Side-chain edits in a minibinder directed at a Staphylococcus sugar O-acetyltransferase

Target, a sugar O-acetyltransferase from Staphylococcus (possibly a single domain): HQWYDANFDKDLEDERVRANDLCFDFNQTRPSDDTKRQAILTELFGYTLENVAINSPFDTDYGWNVNLGKNVFVNSNCYFMDGGGITIGNDVFIGPSCGFYTAHHPLTSKERNAGLELAQPITIGNNIWFGGNVVVTPGVTIGDGSV

Starting minibinder, the first reference: SDDEIVFVFEDADGNLVAVPAPPDPRKMNEEEALEEMRERLEEMGVKDPEAVLEEFKESLEEFRKLQ

Structure prediction before any mutation:
């Protein structure tokens, strides 16, 4: 009758290792090898990308909790802390060194159990261009949130 | 509208600021887009509009390289 057990926490840890390994491979793949880079991103996010380009380095905690629309560009050195969910619409351009944080810092297993209320989704609408060095904090909604 | 772009940046105080950027810089020359953005930044009282404008210019240049 426990809602959380060691297997659940281990599964989440395994998913972060999976994403870290995929990001490692992506960041070591030559930029000119578009086919391989796109294949890694497709595996990382879990769906076919529609005109999405991401410059390395790029990091994300899970990948599967990032939902990208069409025509999205992510410049180098960006980080998606997607534990609380990140949704980005169409025609979005993200400058270098941006971070999207659905929690204020990585949480321990105990903090994650209590901190589900502290991880809040980030929702980015359409036609949004970010400058460089932008930090988006938990629960931020930019635009109308529709796609 | 579908044609309007919102430019998002951190101001000098670390606040997240969003500025509507019509007309669409993808559909007009760079000088016109920059001048329109400058006017909007000044109307909003942005503390360091030239720094923000330089970031916007860099974003526009990077976008055009992807074409």
């Amino acid at each position: 009758h426990q809602w959380y057990d060691a297997n659940f926490d281990k599964d989440l840890e395994d998913e972060r290792v999976r994403a870290n390994d995929l990001c490692f491979d992506f960041n070591q793949t030559r930029p000119s090898d578009d086919t391989k880079r796109q294949a890694i991103l497709t595996e990382l996010f879990g769906y076919t990308l529609e005109n999405v380009a991401i410059n390395s380095p790029f990091d994300t905690d899970y990948g599967w909790n990032v939902n990208l629309g069409k025509n999205v560009f992510v410049n180098s050195n960006c980080y998606f802390m997607d534990g609380g969910g990140i949704t980005i619409g169409n025609d979005v351009f993200i400058g270098p060194s941006c971070g999207f944080y659905t929690a204020h810092h990585p949480l321990t297993s105990k903090e994650r159990n209590a901190g589900l209320e502290l991880a809040q989704p980030i929702t980015i609408g359409n036609n949004i261009w970010f400058g460089g060095n932008v930090v988006v904090t938990p629960g931020v909604t930019i635009g109308d949130g529709s796609v | 509208s579908d044609d309007e772009i919102v430019f998002v940046f951190e101001d000098a105080d670390g606040n997240l600021v969003a500025v509507p950027a019509p007309p669409d810089p993808r559909k007009m020359n760079e000088e016109e887009a920059l001048e329109e953005m400058r006017e909007r930044l000044e109307e909003m009282g942005v503390k360091d509009p030239e720094a923000v404008l330089e970031e916007f210019k860099e974003s526009l240049e990077e976008f055009r390289k992807l074409q």

All structures and outcomes below are computed predictions, and none was measured in a laboratory.

1. The complex bearing the binder edit Glu4→Asp was likely no different in strength from the reference, which was retained. Both acidic side chains only grazed target Asn127 from a loop, suggesting that length mattered little at this peripheral position.

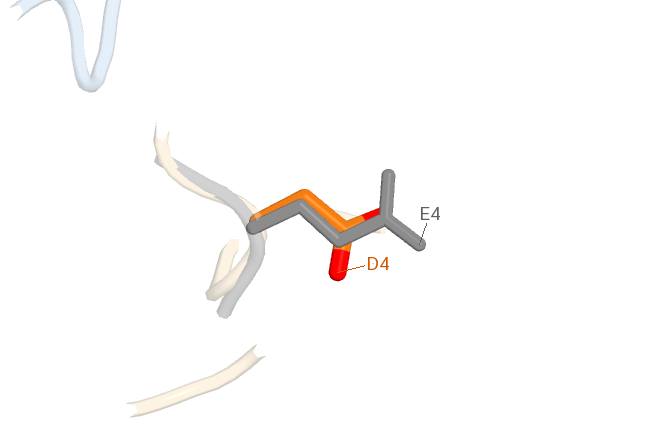
Glu4→Asp, with no target residue near enough to draw; close-ups show the old side chain in gray, the new in orange and target residues in blue. In every panel, a dashed line is a polar contact in that particular model; the text follows the consensus of the predictions, so the two can differ.

2. The predicted effect of Phe7→Leu on affinity was strongly detrimental. Phe7, in the binder's first strand, lay against target Trp129 and Gly131, whereas leucine reached only Trp129. Among shifts elsewhere, binder Leu66 lost target Phe73. Glycine leaves the backbone exposed, and a flat ring probably covered that surface better than a shorter, branched side chain.

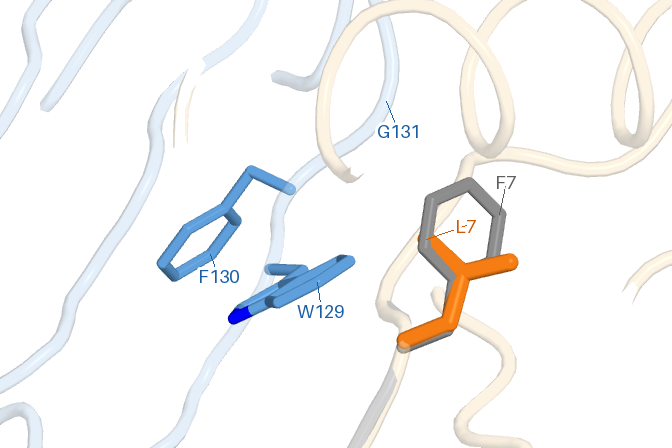
Phe7→Leu beside target Trp129, Phe130 and Gly131.

3. In the Ser59→Gly mutant, the binder's modelled hold on the target was weaker. Ser59, in the binder's second helix, rested against target Trp129, and glycine scarcely reached it. Removing the side chain probably left a gap, and glycine's flexibility may also have loosened the helix.

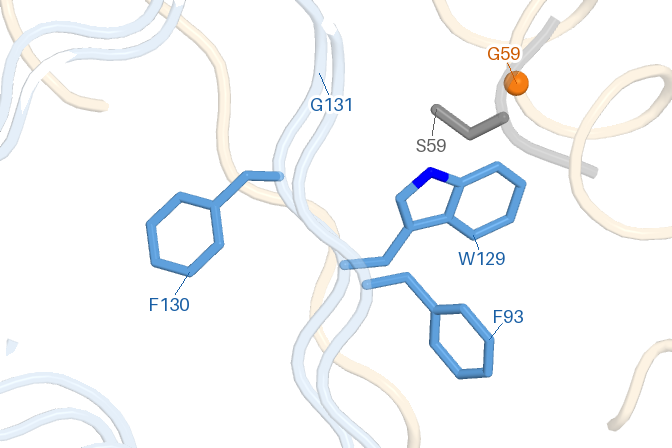
Ser59→Gly with target Phe93, Trp129, Phe130 and Gly131.

4. Given Phe9→Asn, binding was expected to be greatly diminished. Phe9, in the binder's first strand, only brushed target Val134, yet the mutant could not be placed reliably on the target. So slight a contact did not explain the loss; the ring may instead have supported the binder's own fold.

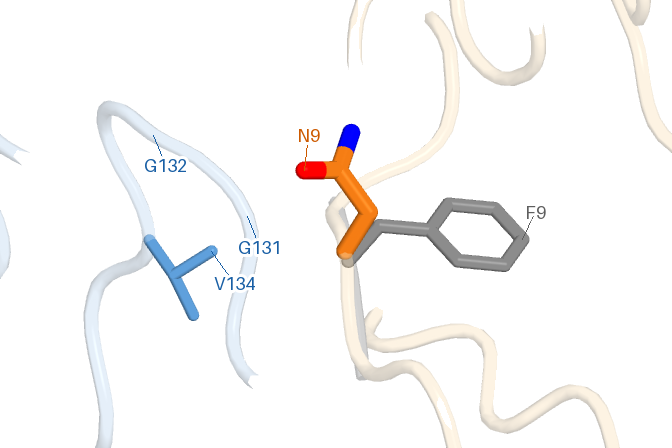
Phe9→Asn near target Gly131, Gly132 and Val134.

5. With Phe7→Arg, the complex was likely far looser than the reference. No dependable binding arrangement emerged, so new contacts could not be assigned. Arginine offered a flexible, charged chain where a ring had covered target Trp129 and Gly131. Together with the leucine mutant, this suggested a need for a flat, nonpolar side chain.

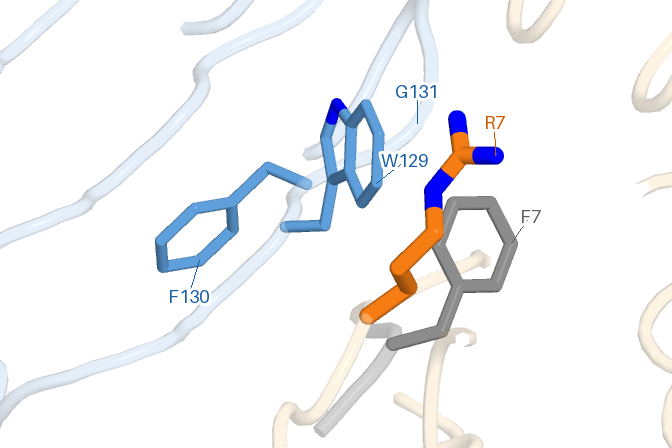
Phe7→Arg beside target Trp129, Phe130 and Gly131.

6. The computed effect of Leu60→Glu on affinity was unfavorable. Both residues met target Trp129 from the binder's second helix, and binder Ala18 gained contact with target Val147. Since the tryptophan contact survived, the cost was probably chemical: a carboxylate beside an indole ring can lose hydration without gaining a compensating partner.

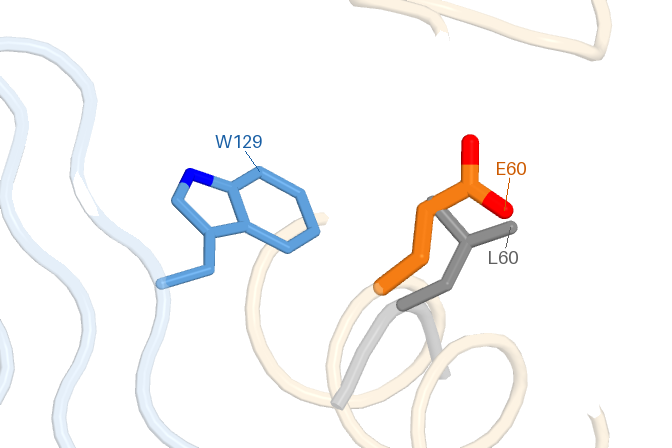
Leu60→Glu next to target Trp129.

7. The Glu55→Ala mutant was predicted to hold the target less firmly. Glu55, in the binder's second helix, lightly touched target Gly131 and Gly132, while alanine made no lasting contact. The long polar side chain may have been useful for reaching the exposed backbone of this glycine loop, although the original contact was faint.

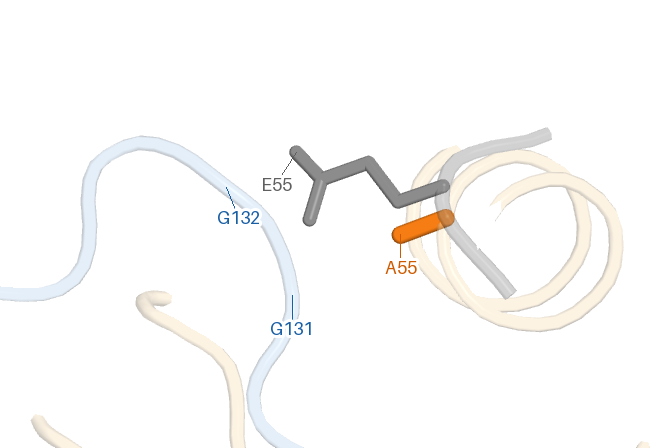
Glu55→Ala near target Gly131 and Gly132.

8. Given Ile5→Trp, reduced binding was expected. Ile5, in the loop preceding the binder's first strand, sat against target Asn127 and Trp129. Tryptophan kept both and added target Asp91 and Ile128, so broader contact did not account for the result. The bulky ring may have crowded the start of the pairing between binder and target strands.

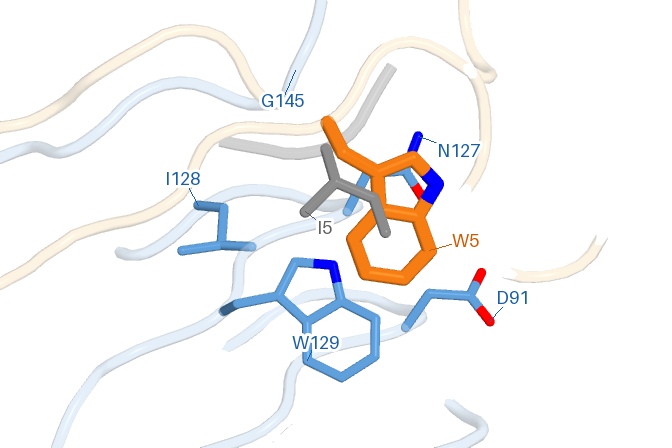
Ile5→Trp among target Asp91, Asn127, Ile128, Trp129 and Gly145.

9. The complex carrying Glu10→Tyr was likely much looser than the reference. Glu10, in the binder's first strand, contacted target Val134 and hydrogen-bonded to the backbone of target Val135. Tyrosine preserved both interactions and also leaned on Val135. The contacts offered no explanation, though a large, rigid ring may have fitted poorly here.

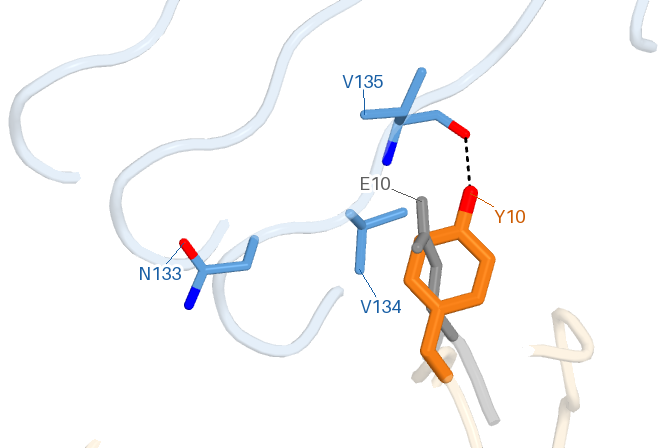
Glu10→Tyr with target Asn133, Val134 and Val135.

10. No effect on affinity was expected from Leu60→Met, and the reference was retained. Methionine lay against target Trp129 as leucine had. Set beside the glutamate mutant, this suggested that nonpolar character mattered more here than exact shape.

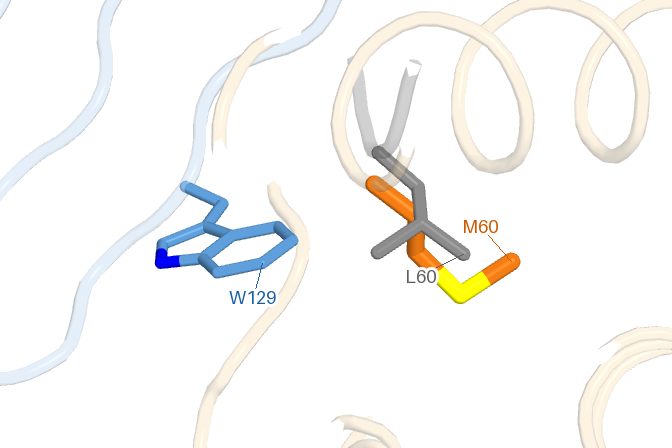
Leu60→Met next to target Trp129.

11. In the Pro23→Lys mutant, the binder's predicted hold on the target was stronger, and this design became the reference. Neither residue made persistent contact with the target, so the interface did not explain the gain. Replacing proline may have relaxed this binder loop, or the positive charge may have suited a binder rich in acidic residues.

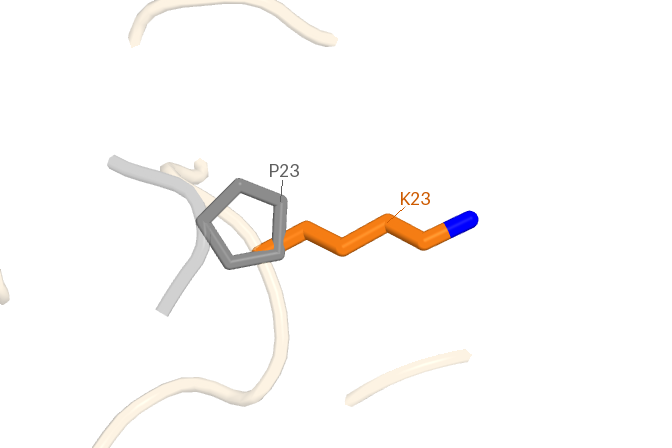
Pro23→Lys, with no target residue close enough to be shown.

12. With Ile5→Thr, binding was expected to fall sharply. Threonine only skimmed target Asn127 and Trp129, against which isoleucine had fitted closely. Binder Pro25 gained contact with Trp129, while binder Leu66 lost target Phe93. As both the larger tryptophan and the smaller, polar threonine fared worse, the site appeared to prefer a medium-sized hydrophobic residue.

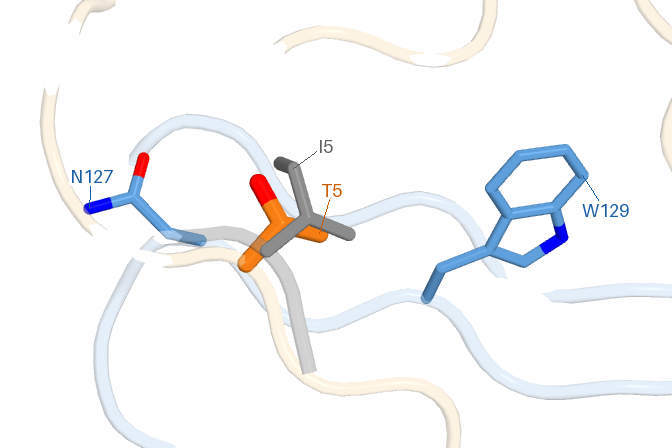
Ile5→Thr beside target Asn127 and Trp129.

13. The complex bearing Leu66→Phe was likely tighter than the reference, and the edit was carried forward alongside Pro23→Lys. Leu66, at the end of the binder's second helix, contacted target Phe73 and Phe93. Phenylalanine kept these and extended to target Asn51, Asn71 and Val72, while binder Pro25 settled against target Trp129. The larger ring probably filled this aromatic patch more completely.

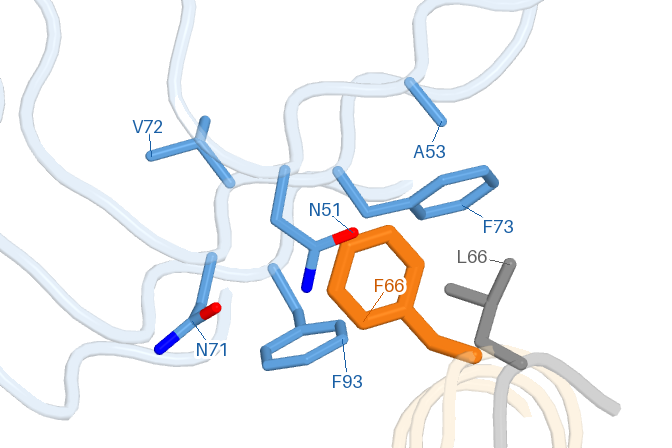
Leu66→Phe among target Asn51, Ala53, Asn71, Val72, Phe73 and Phe93.

14. The predicted effect of Ser59→Asn on affinity was detrimental. In the current reference, Ser59 both touched target Trp129 and hydrogen-bonded to the backbone of target Phe130. Asparagine did the same, and binder Ala18 and Glu55 gained contact with target Val147 and Gly131, respectively. These contacts did not explain the decline, but with glycine also disfavored, the space may have been best matched by serine's size.

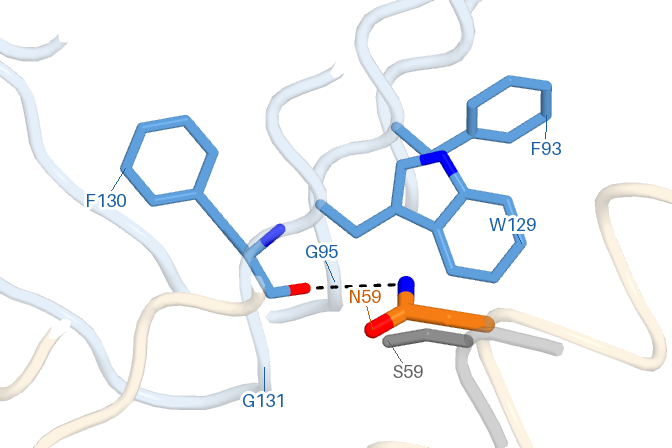
Ser59→Asn with target Phe93, Gly95, Trp129, Phe130 and Gly131.

15. In the Glu10→Ile mutant, the modelled hold on the target was essentially unchanged, and the edit was not carried forward. Isoleucine stayed against target Val134 but lost the hydrogen bond to the target's Val135 backbone. That bond thus seemed dispensable, or was offset by nonpolar contact. Tyrosine had kept it and fared far worse, pointing to side-chain shape as the likelier constraint.

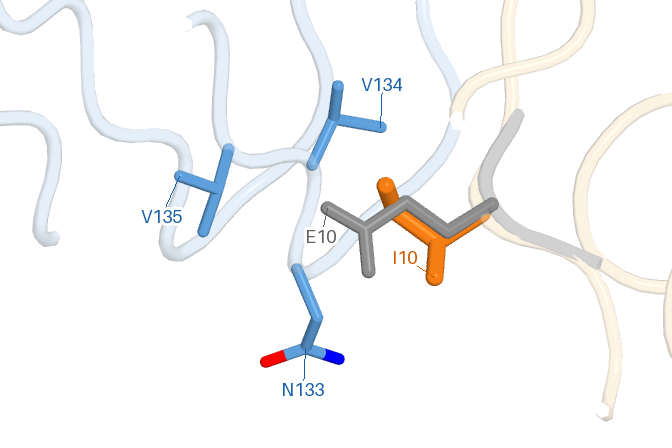
Glu10→Ile with target Asn133, Val134 and Val135.

16. Given Phe63→Gln, binding was expected to be greatly diminished. Glutamine still touched target Phe93 and Trp129 from the binder's second helix, as the ring had. However, binder Ile5 lost target Asn127, binder Val6 lost target Ile128, and binder Ser59 lost its hydrogen bond to target Phe130. A polar amide was probably a poor substitute between these aromatic residues, unsettling both the helix and the strand.

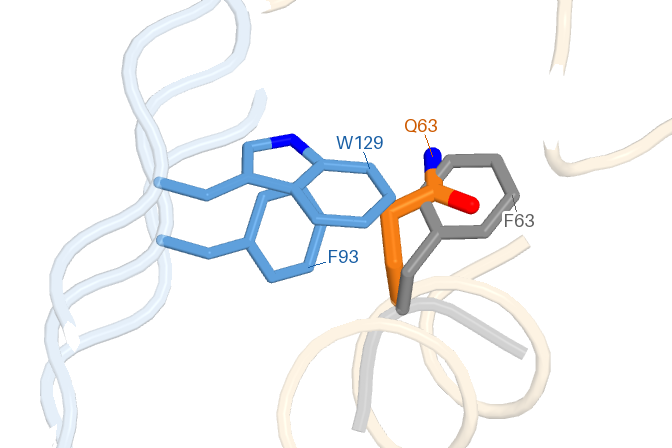
Phe63→Gln beside target Phe93 and Trp129.

The best design was the Pro23→Lys/Leu66→Phe mutant, which had a confidently modelled interface and was predicted to bind far better than the starting minibinder.

Final sequence: SDDEIVFVFEDADGNLVAVPAPKDPRKMNEEEALEEMRERLEEMGVKDPEAVLEEFKESLEEFRKFQ

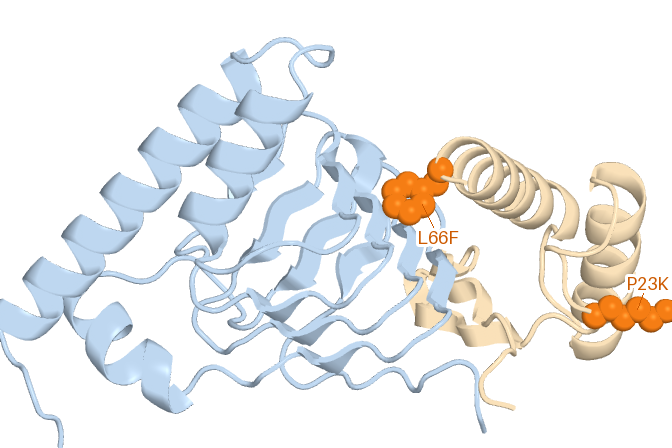
The final complex, with the target in pale blue, the binder in pale orange and the side chains that differ from the start as orange spheres.

The predictions favored a binder that paired a strand with the target's exposed strand edge and enclosed target Trp129. Binder Val6 and Val8 supplied the backbone hydrogen bonds to target Asn127, Trp129 and Gly131, although neither was edited. Around the tryptophan, the preferred binder residues were a medium-sized hydrophobe at position 5, phenylalanine at 7 and 63, a small serine at 59, and leucine or methionine at 60. At binder position 66, an aromatic ring was favored over leucine for covering target Phe73, Phe93 and their neighbors.

The predictions also favored keeping binder Phe9 and Glu55, the latter hydrogen-bonded to the backbone of target Gly132 in the final model. Lysine was preferred to proline at binder position 23, away from the target, while position 10 accepted glutamate or isoleucine and position 4 either acidic residue. They argued against polar or charged replacements for the hydrophobic residues around target Trp129, shrinking binder Phe7, changing the size of binder Ser59, and placing bulky rings at binder positions 5 and 10, even where these added contacts.